Designing a nanobody against a bacterial DUF7336 domain-containing protein

Target, a bacterial DUF7336 domain-containing protein: MKYVYLLQHSYEYEYKGEIFDEIKIIGVFATKENAEKVIDKYNSLPGFKDHPLECFHIDKFEVDNISSWDEGFLKWEDAY

Starting nanobody binder, numbered sequentially rather than by an antibody scheme: QVQLVESGGGSVQAGGSLRLSCAASGVTVRFSYMGWFRQAPGKQREFVAAINFPYDRTYYADSVKGRFTITRDNAKNTMYLQMDSLKPEDTAVYYCNAERRIALFRYKDYWGQGTQVTVSS

Backbone model:
């Protein structure tokens, strides 16, 4: 089985009394180790260095695996 | 931070009605989901009803379909559960639940402290 690793960065911020999420998709990697190397590099960059390391997210996905929508999608009023 | 606060619980005779409210206190948060769960003594917590954003799609447990209606007030960031034709088996602590998407495929859960609903025969 083949897997890929999605690397994201996200943090919450408040603006005018409302909480927002700043989400960045950094890349998709063949190994977890390659994603971790990018974290080490990115954590020194402007913006990224000002947030905890926990704001980086690595998630594993199986290649060629259909995870949802395998029967299509319906209009809002016709589905969940 | 963000706190969910339930209200509107109480005691009612079978066949009666109650309306539960769930308000988010603190800063304004855009949830992807809000809903209700309940737990009767000695039983597992069970799903009751939910509303998804942005299109306000509603979902109900089979045991409450046609009797309960979930709605929300966009301006107040408040969700309601209208409970009609109440039965003794609806007796439980009702919990408000909400989710916020914090990244692709990542969510943060929020839970209220619960409100008691008691339905007498």
């Amino acid at each position: 089985m083949k897997y890929v690793y999605l690397l994201q960065h996200s943090y919450e911020y408040e603006y005018k009394g409302e909480i927002f999420d700043e989400i960045k998709i950094i890349g998709v990697f063949a190994t977890k180790e390659n994603a971790e190397k990018v974290i080490d590099k990115y954590n020194s960059l402007p913006g990224f260095k000002d947030h905890p390391l926990e704001c980086f997210h690595i998630d594993k996905f199986e290649v060629d695996n259909i995870s949802s929508w395998d029967e299509g999608f319906l209009k809002w009023e016709d589905a969940y | 931070q963000v706190q969910l606060v339930e209200s509107g619980g109480g005691s009612v005779q079978a066949g009666g009605s109650l309306r539960l409210s769930c308000a988010a206190s603190g800063v304004t948060v855009r949830f992807s989901y809000m809903g209700w769960f309940r737990q009767a003594p000695g039983k597992q917590r069970e799903f009751v009803a939910a509303i998804n954003f942005p299109y306000d799609r509603t979902y109900y447990a089979d045991s409450v379909k046609g009797r309960f209606t979930i709605t929300r007030d966009n301006a107040k960031n408040t969700m309601y559960l209208q409970m009609d034709s109440l039965k003794p088996e609806d007796t439980a602590v009702y919990y408000c639940n909400a989710e916020r998407r914090i990244a692709l495929f990542r969510y943060k859960d929020y839970w209220g402290q619960g409100t008691q609903v008691t339905v007498s025969s």

All structures and binding effects described here are computed, not measured.

Trial 1. The first swaps are T28I/F105W, in the binder's CDR1 and CDR3 loops. The starting design, our initial reference, cannot be placed reliably on the target, so the old residues have no contacts to inspect. Predicted binding is essentially unchanged, and neither swap is kept. A pose does emerge: I28 forms backbone-to-backbone hydrogen bonds with target G17 and I19 and rests against E18, while W105 meets target F61.

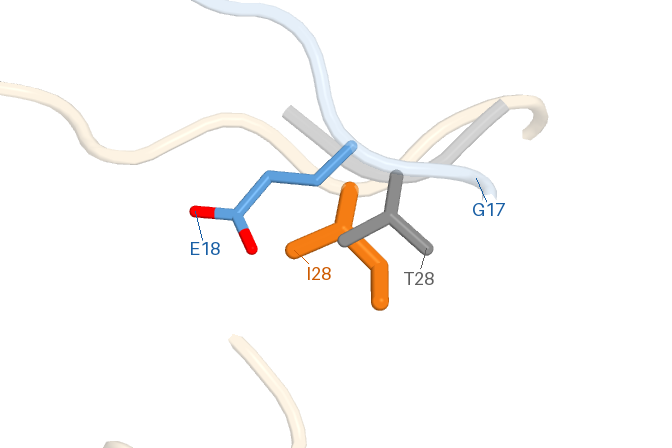
T28I beside target G17 and E18, with the old side chain gray, the new one orange and target residues blue. These views use one predicted model apiece and draw its polar contacts as dashes; the discussion ignores those that don't recur across predictions.

Trial 2. T28I/Y33K changes two CDR1 residues, again without known contacts. The modelled interaction gets stronger, and this becomes the reference. I28 engages target G17, E18 and I19 as before, but K33 finds no stable partner, so the contacts do not explain why this pair fares better.

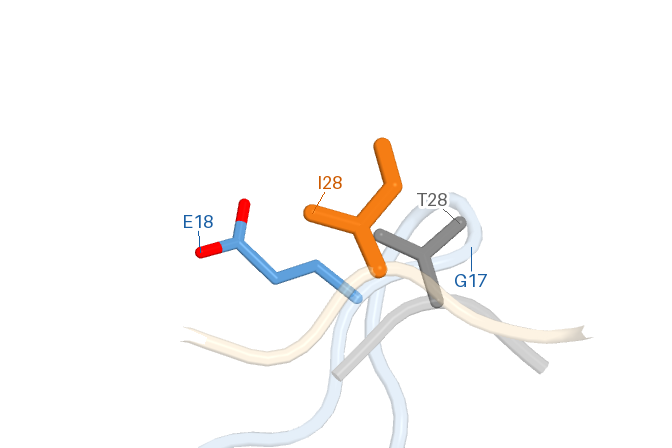
T28I near target G17 and E18.

Trial 3. R100L/R106S removes two CDR3 arginines. R100 forms salt bridges with target E12 and D21, while R106 pairs with target D59 and lies against H57. The result is a large predicted loss, and the reference stands. No reliable pose remains, probably because neutral side chains cannot replace these charge pairs on the target's strands.

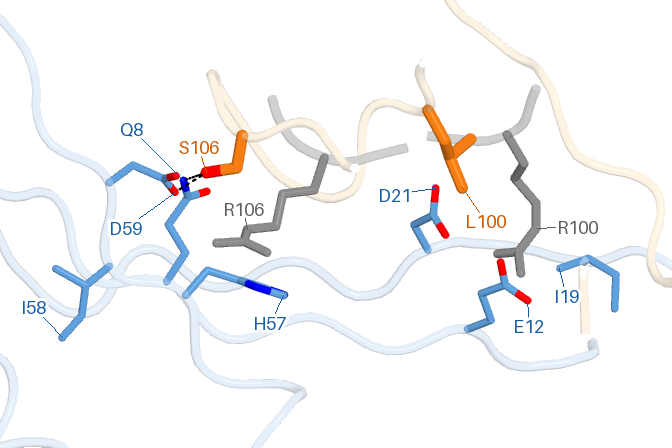
R100L/R106S with target residues including E12, D21, H57 and D59.

Trial 4. M34I/E99K alters a CDR1 and a CDR3 residue, neither in steady contact with the target. Predicted binding is stronger, and both swaps carry forward. The new residues also lack steady contacts, but the pose shifts and binder R57 leaves target L74. Replacing a negative charge with a positive one may suit this acidic target, although M34I could also contribute.

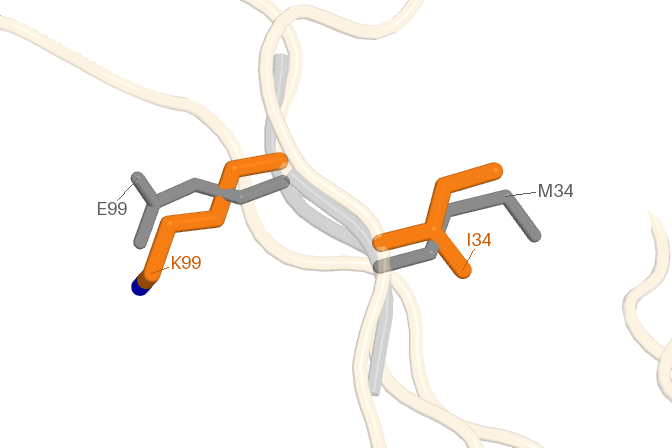
M34I/E99K, with no target residue close enough to draw.

Trial 5. P54D replaces a CDR2 proline that has no lasting target contact. This single swap brings a large predicted gain and joins the reference. D54 has no steady partner either, yet binder K33 now touches target A79 and binder Y55 reaches target W69. The effect seems indirect: removing proline's backbone constraint, or adding a charge, may let the loop settle differently.

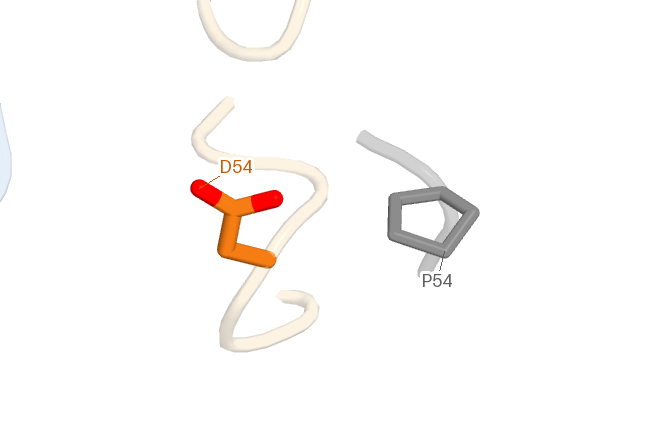
P54D, with the old binder laid onto the new pose and no target residue close enough to draw.

Trial 6. L104T changes a CDR3 leucine that nestles against target Q8 and I25 and hydrogen-bonds to Q8 through its backbone. The modelled interface deteriorates sharply, so leucine stays. T104 keeps the backbone bond and adds another hydrogen bond to Q8, but loses I25. The extra polar contact apparently cannot repay the lost hydrophobic packing.

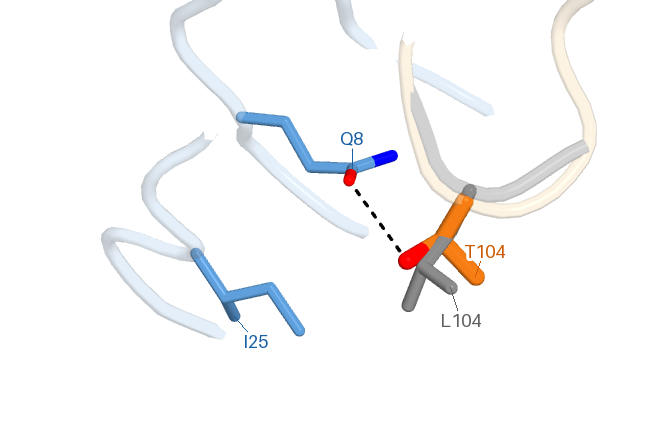
L104T beside target Q8 and I25.

Trial 7. Y55R/Y59D replaces two CDR2 tyrosines. Y55 touches target W69, while Y59 hydrogen-bonds to the target's F73 backbone and lies against K75, W76 and A79. Predicted binding is much weaker, and both swaps are dropped. R55 contacts target S68 and W69, but D59 has no steady partner, and binder K33 loses target A79 and Y80. Removing the broad ring of Y59 is the likelier cause, though it is not tested alone.

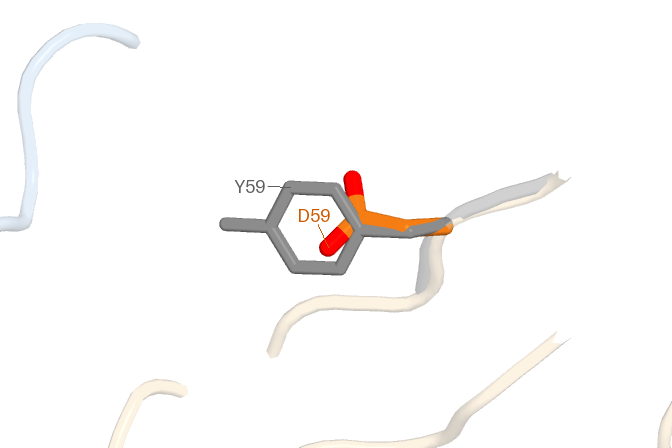
Y59D, with the old binder overlaid on the new pose and no target residue near enough to show.

Trial 8. In I28T/K33D, the outgoing I28 contacts target G17, E18 and I19, while K33 hydrogen-bonds to the target's A79 backbone and touches A79 and Y80. A large predicted loss leaves the reference unchanged. T28 preserves its position's contacts, as backbone pairing allows. D33 disengages, however, and binder G35 and F37 lose target Y80, with F37 also leaving target W76. This suggests that the charge reversal unsettles the hold on the target's C-terminal end.

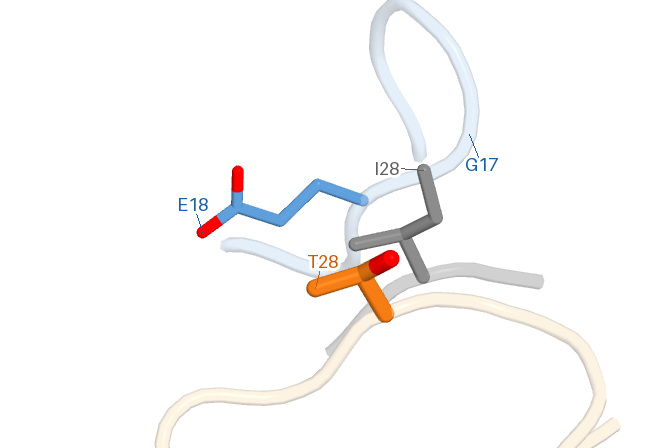
I28T next to target G17 and E18.

Trial 9. V29H/F105M replaces a CDR1 valine resting on target I19 and a phenylalanine touching target L6 and F61. The modelled interaction gets weaker, and the pair is discarded. H29 still meets I19, M105 retains only F61, and binder R100 shifts its packing from target I19 to E12. Polar histidine may suit the hydrophobic I19 less well, but either swap could be responsible.

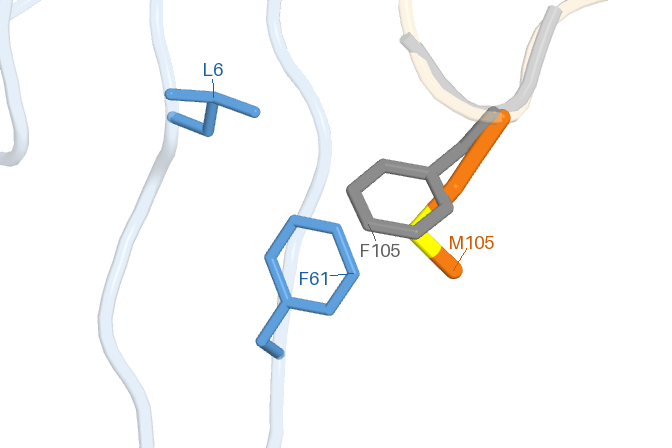
F105M with target L6 and F61.

Trial 10. I28V/L104K shortens the residue beside target G17, E18 and I19 and puts a charge where leucine meets target Q8 and I25. Predicted binding is far weaker, so neither swap survives. The binder can no longer be placed with confidence. Since threonine preserves the contacts at position 28, lysine beside hydrophobic I25 is the more plausible problem.

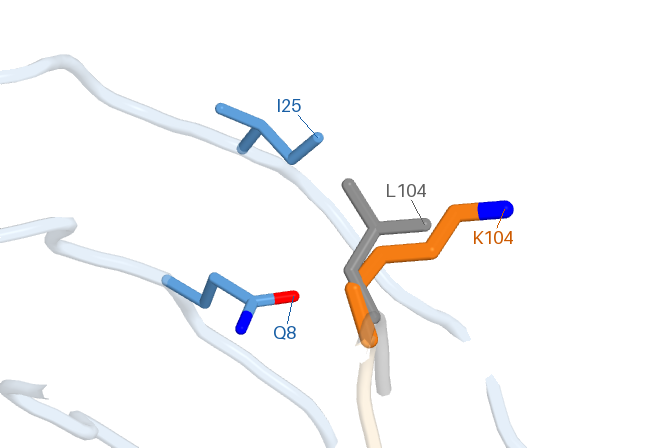
L104K near target Q8 and I25.

Trial 11. R57K exchanges a CDR2 arginine lying against target F73 for another positive residue. The modelled interaction holds about level, and the reference keeps arginine. K57 only grazes F73, suggesting that close packing from this position contributes little.

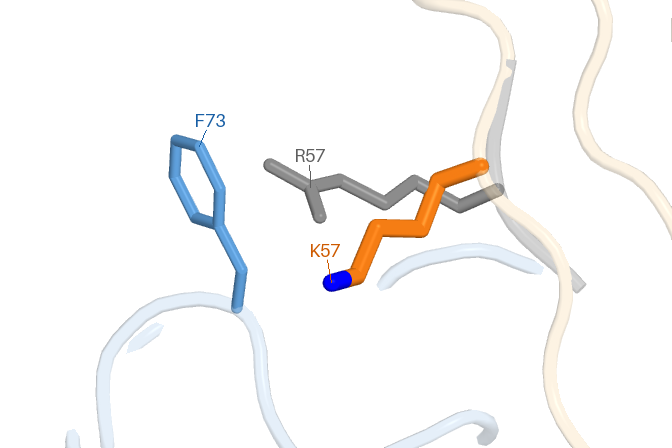
R57K beside target F73.

Trial 12. V27S/Y55V changes a CDR1 valine touching target E14 and I19, together with the tyrosine on target W69. The modelled interface improves, giving a new reference. S27 hydrogen-bonds to E14 while retaining I19. V55 and binder Y59 now pack against target F73, although binder F37 loses target W76. A hydroxyl plausibly suits glutamate better than valine does, but the CDR2 repacking may matter too.

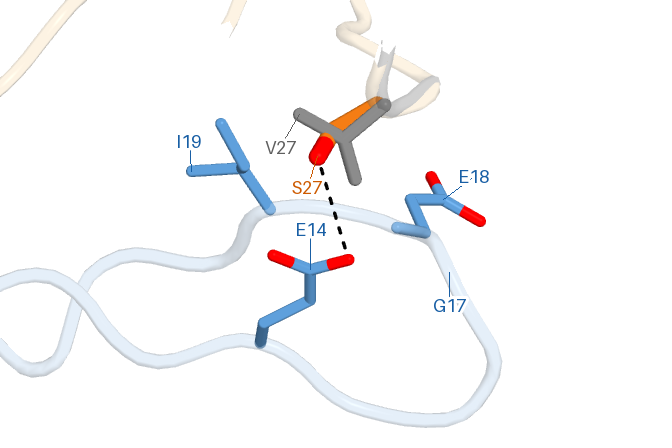
V27S among target E14, G17, E18 and I19.

Trial 13. L104I/F105M alters the neighbours that cover target Q8 and I25, and L6 and F61, respectively. There is no clear predicted gain or loss, and the reference stays. I104 reproduces leucine's contacts, while M105 keeps F61 but not L6. Both positions appear to accept other hydrophobic side chains, which points suspicion toward V29H in trial 9.

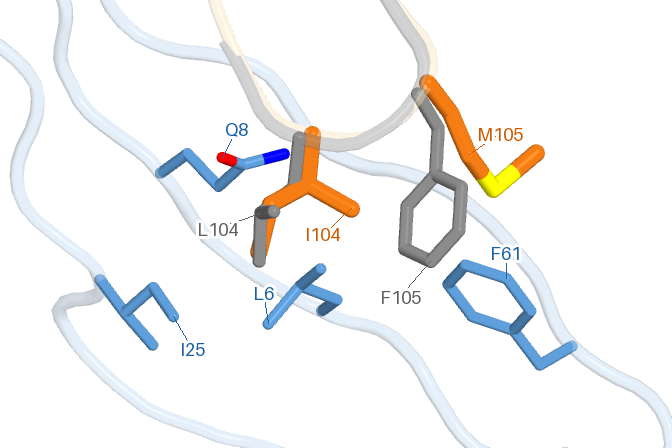
L104I/F105M with target L6, Q8, I25 and F61.

Trial 14. S27V/F105W replaces the serine that bonds to target E14 and touches I19, and enlarges the ring on target L6 and F61. The modelled interaction gets much weaker, and the swaps are set aside. V27 touches both of serine's partners without the hydrogen bond, while W105 retains L6 and F61. The missing bond probably contributes, though the contacts do not fully explain so large a change.

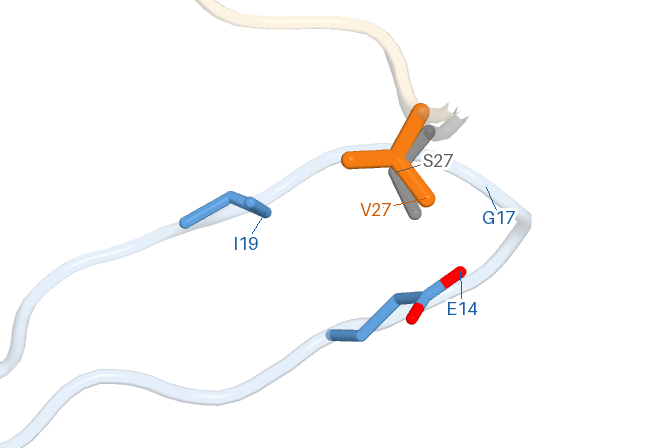
S27V near target E14, G17 and I19.

Trial 15. R101P/F105W changes a CDR3 arginine that only brushes target D21, along with the phenylalanine on target L6 and F61. Predicted binding is about the same, so neither swap is adopted. P101 remains marginal, W105 contacts F61 alone, and binder F37 regains target W76. R101 seems dispensable, and the tolerance of tryptophan here makes S27V the likelier culprit in trial 14.

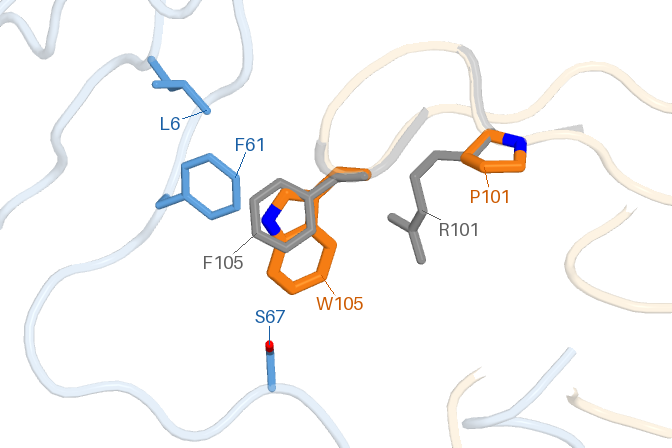
R101P/F105W with target L6, F61 and S67.

Trial 16. R106F removes the arginine that lies against target H57, hydrogen-bonds to the I58 backbone and forms a salt bridge with D59. The predicted loss is large, and arginine stays. This swap alone leaves no dependable pose. Phenylalanine offers bulk but neither charge nor side-chain hydrogen-bond donors, so those polar interactions probably anchor CDR3.

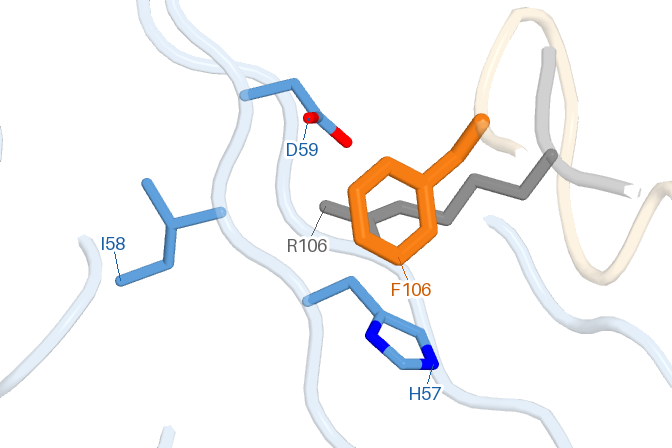
R106F beside target H57, I58 and D59.

Trial 17. S27V/K33N replaces the serine at target E14 and I19 and the lysine at target A79 and Y80. The modelled interface deteriorates, and the reference is retained. V27 keeps only I19, while N33 preserves the A79 backbone bond and Y80 contact but no longer packs against A79. Binder R106 also loses its bond to target I58, and binder K108 its salt bridge with target E12. These scattered losses may add up, with neither swap clearly to blame.

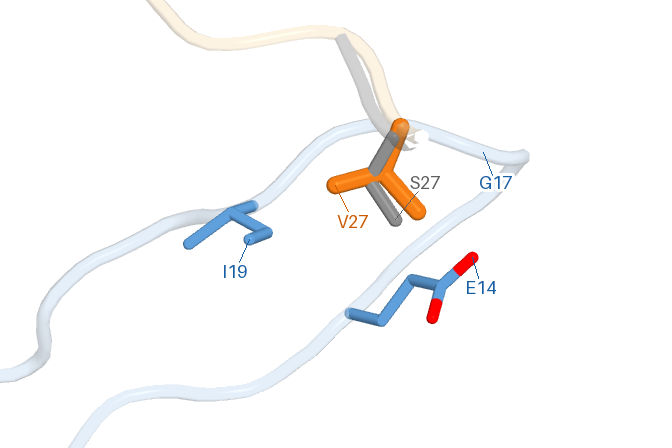
S27V with target E14, G17 and I19.

Trial 18. R100I/R106L puts hydrophobic residues in place of the arginines contacting target E12, I19 and D21, and H57, I58 and D59, respectively. Predicted binding is far weaker, and both swaps are rejected. As in trial 3, no trustworthy pose remains, supporting the inference that these acidic sites need positive partners.

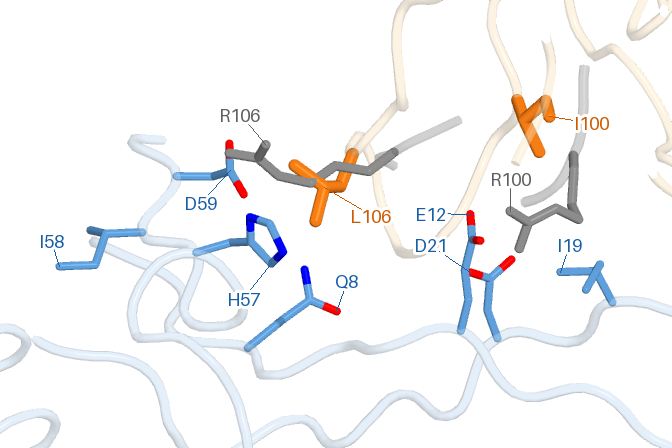
R100I/R106L with target residues including E12, D21, H57 and D59.

The best design overall is the reference from trial 12, carrying V27S/T28I/Y33K/M34I/P54D/Y55V/E99K. Its interface is confidently modelled, and its predicted binding is far stronger than that of the starting design.

Final sequence: QVQLVESGGGSVQAGGSLRLSCAASGSIVRFSKIGWFRQAPGKQREFVAAINFDVDRTYYADSVKGRFTITRDNAKNTMYLQMDSLKPEDTAVYYCNAKRRIALFRYKDYWGQGTQVTVSS

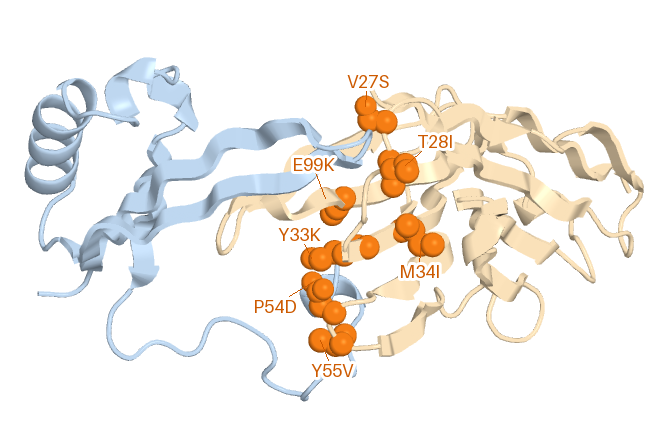
The whole final complex, with the target pale blue, the binder pale orange and side chains that differ from the start as orange spheres.

Against this target, the predictions favor a CDR3 that combines positive charge with hydrophobic packing. Binder R100 pairs with target E12 and D21, R106 with target D59, and K108 with target E12. Binder position 104 suits leucine or isoleucine against target I25, while position 105 appears to accept several large hydrophobic side chains against target F61.

In CDR1, they favor backbone pairing from position 28 to target G17 and I19, probably helped by a small hydrogen-bond donor at 27 for target E14 and a nonpolar residue at 29. The target's C-terminal stretch, F73 to Y80, is held by binder K33 and aromatic Y59, with support from residues including F37, F47, N52, N97 and K99. Aspartate is strongly favored over proline at binder position 54 despite making no steady contact.

The predictions argue against removing the salt-bridging arginines, especially R106, or making position 104 polar or charged. On the less certain evidence of paired swaps, acidic residues at binder positions 33 and 59 are also best avoided.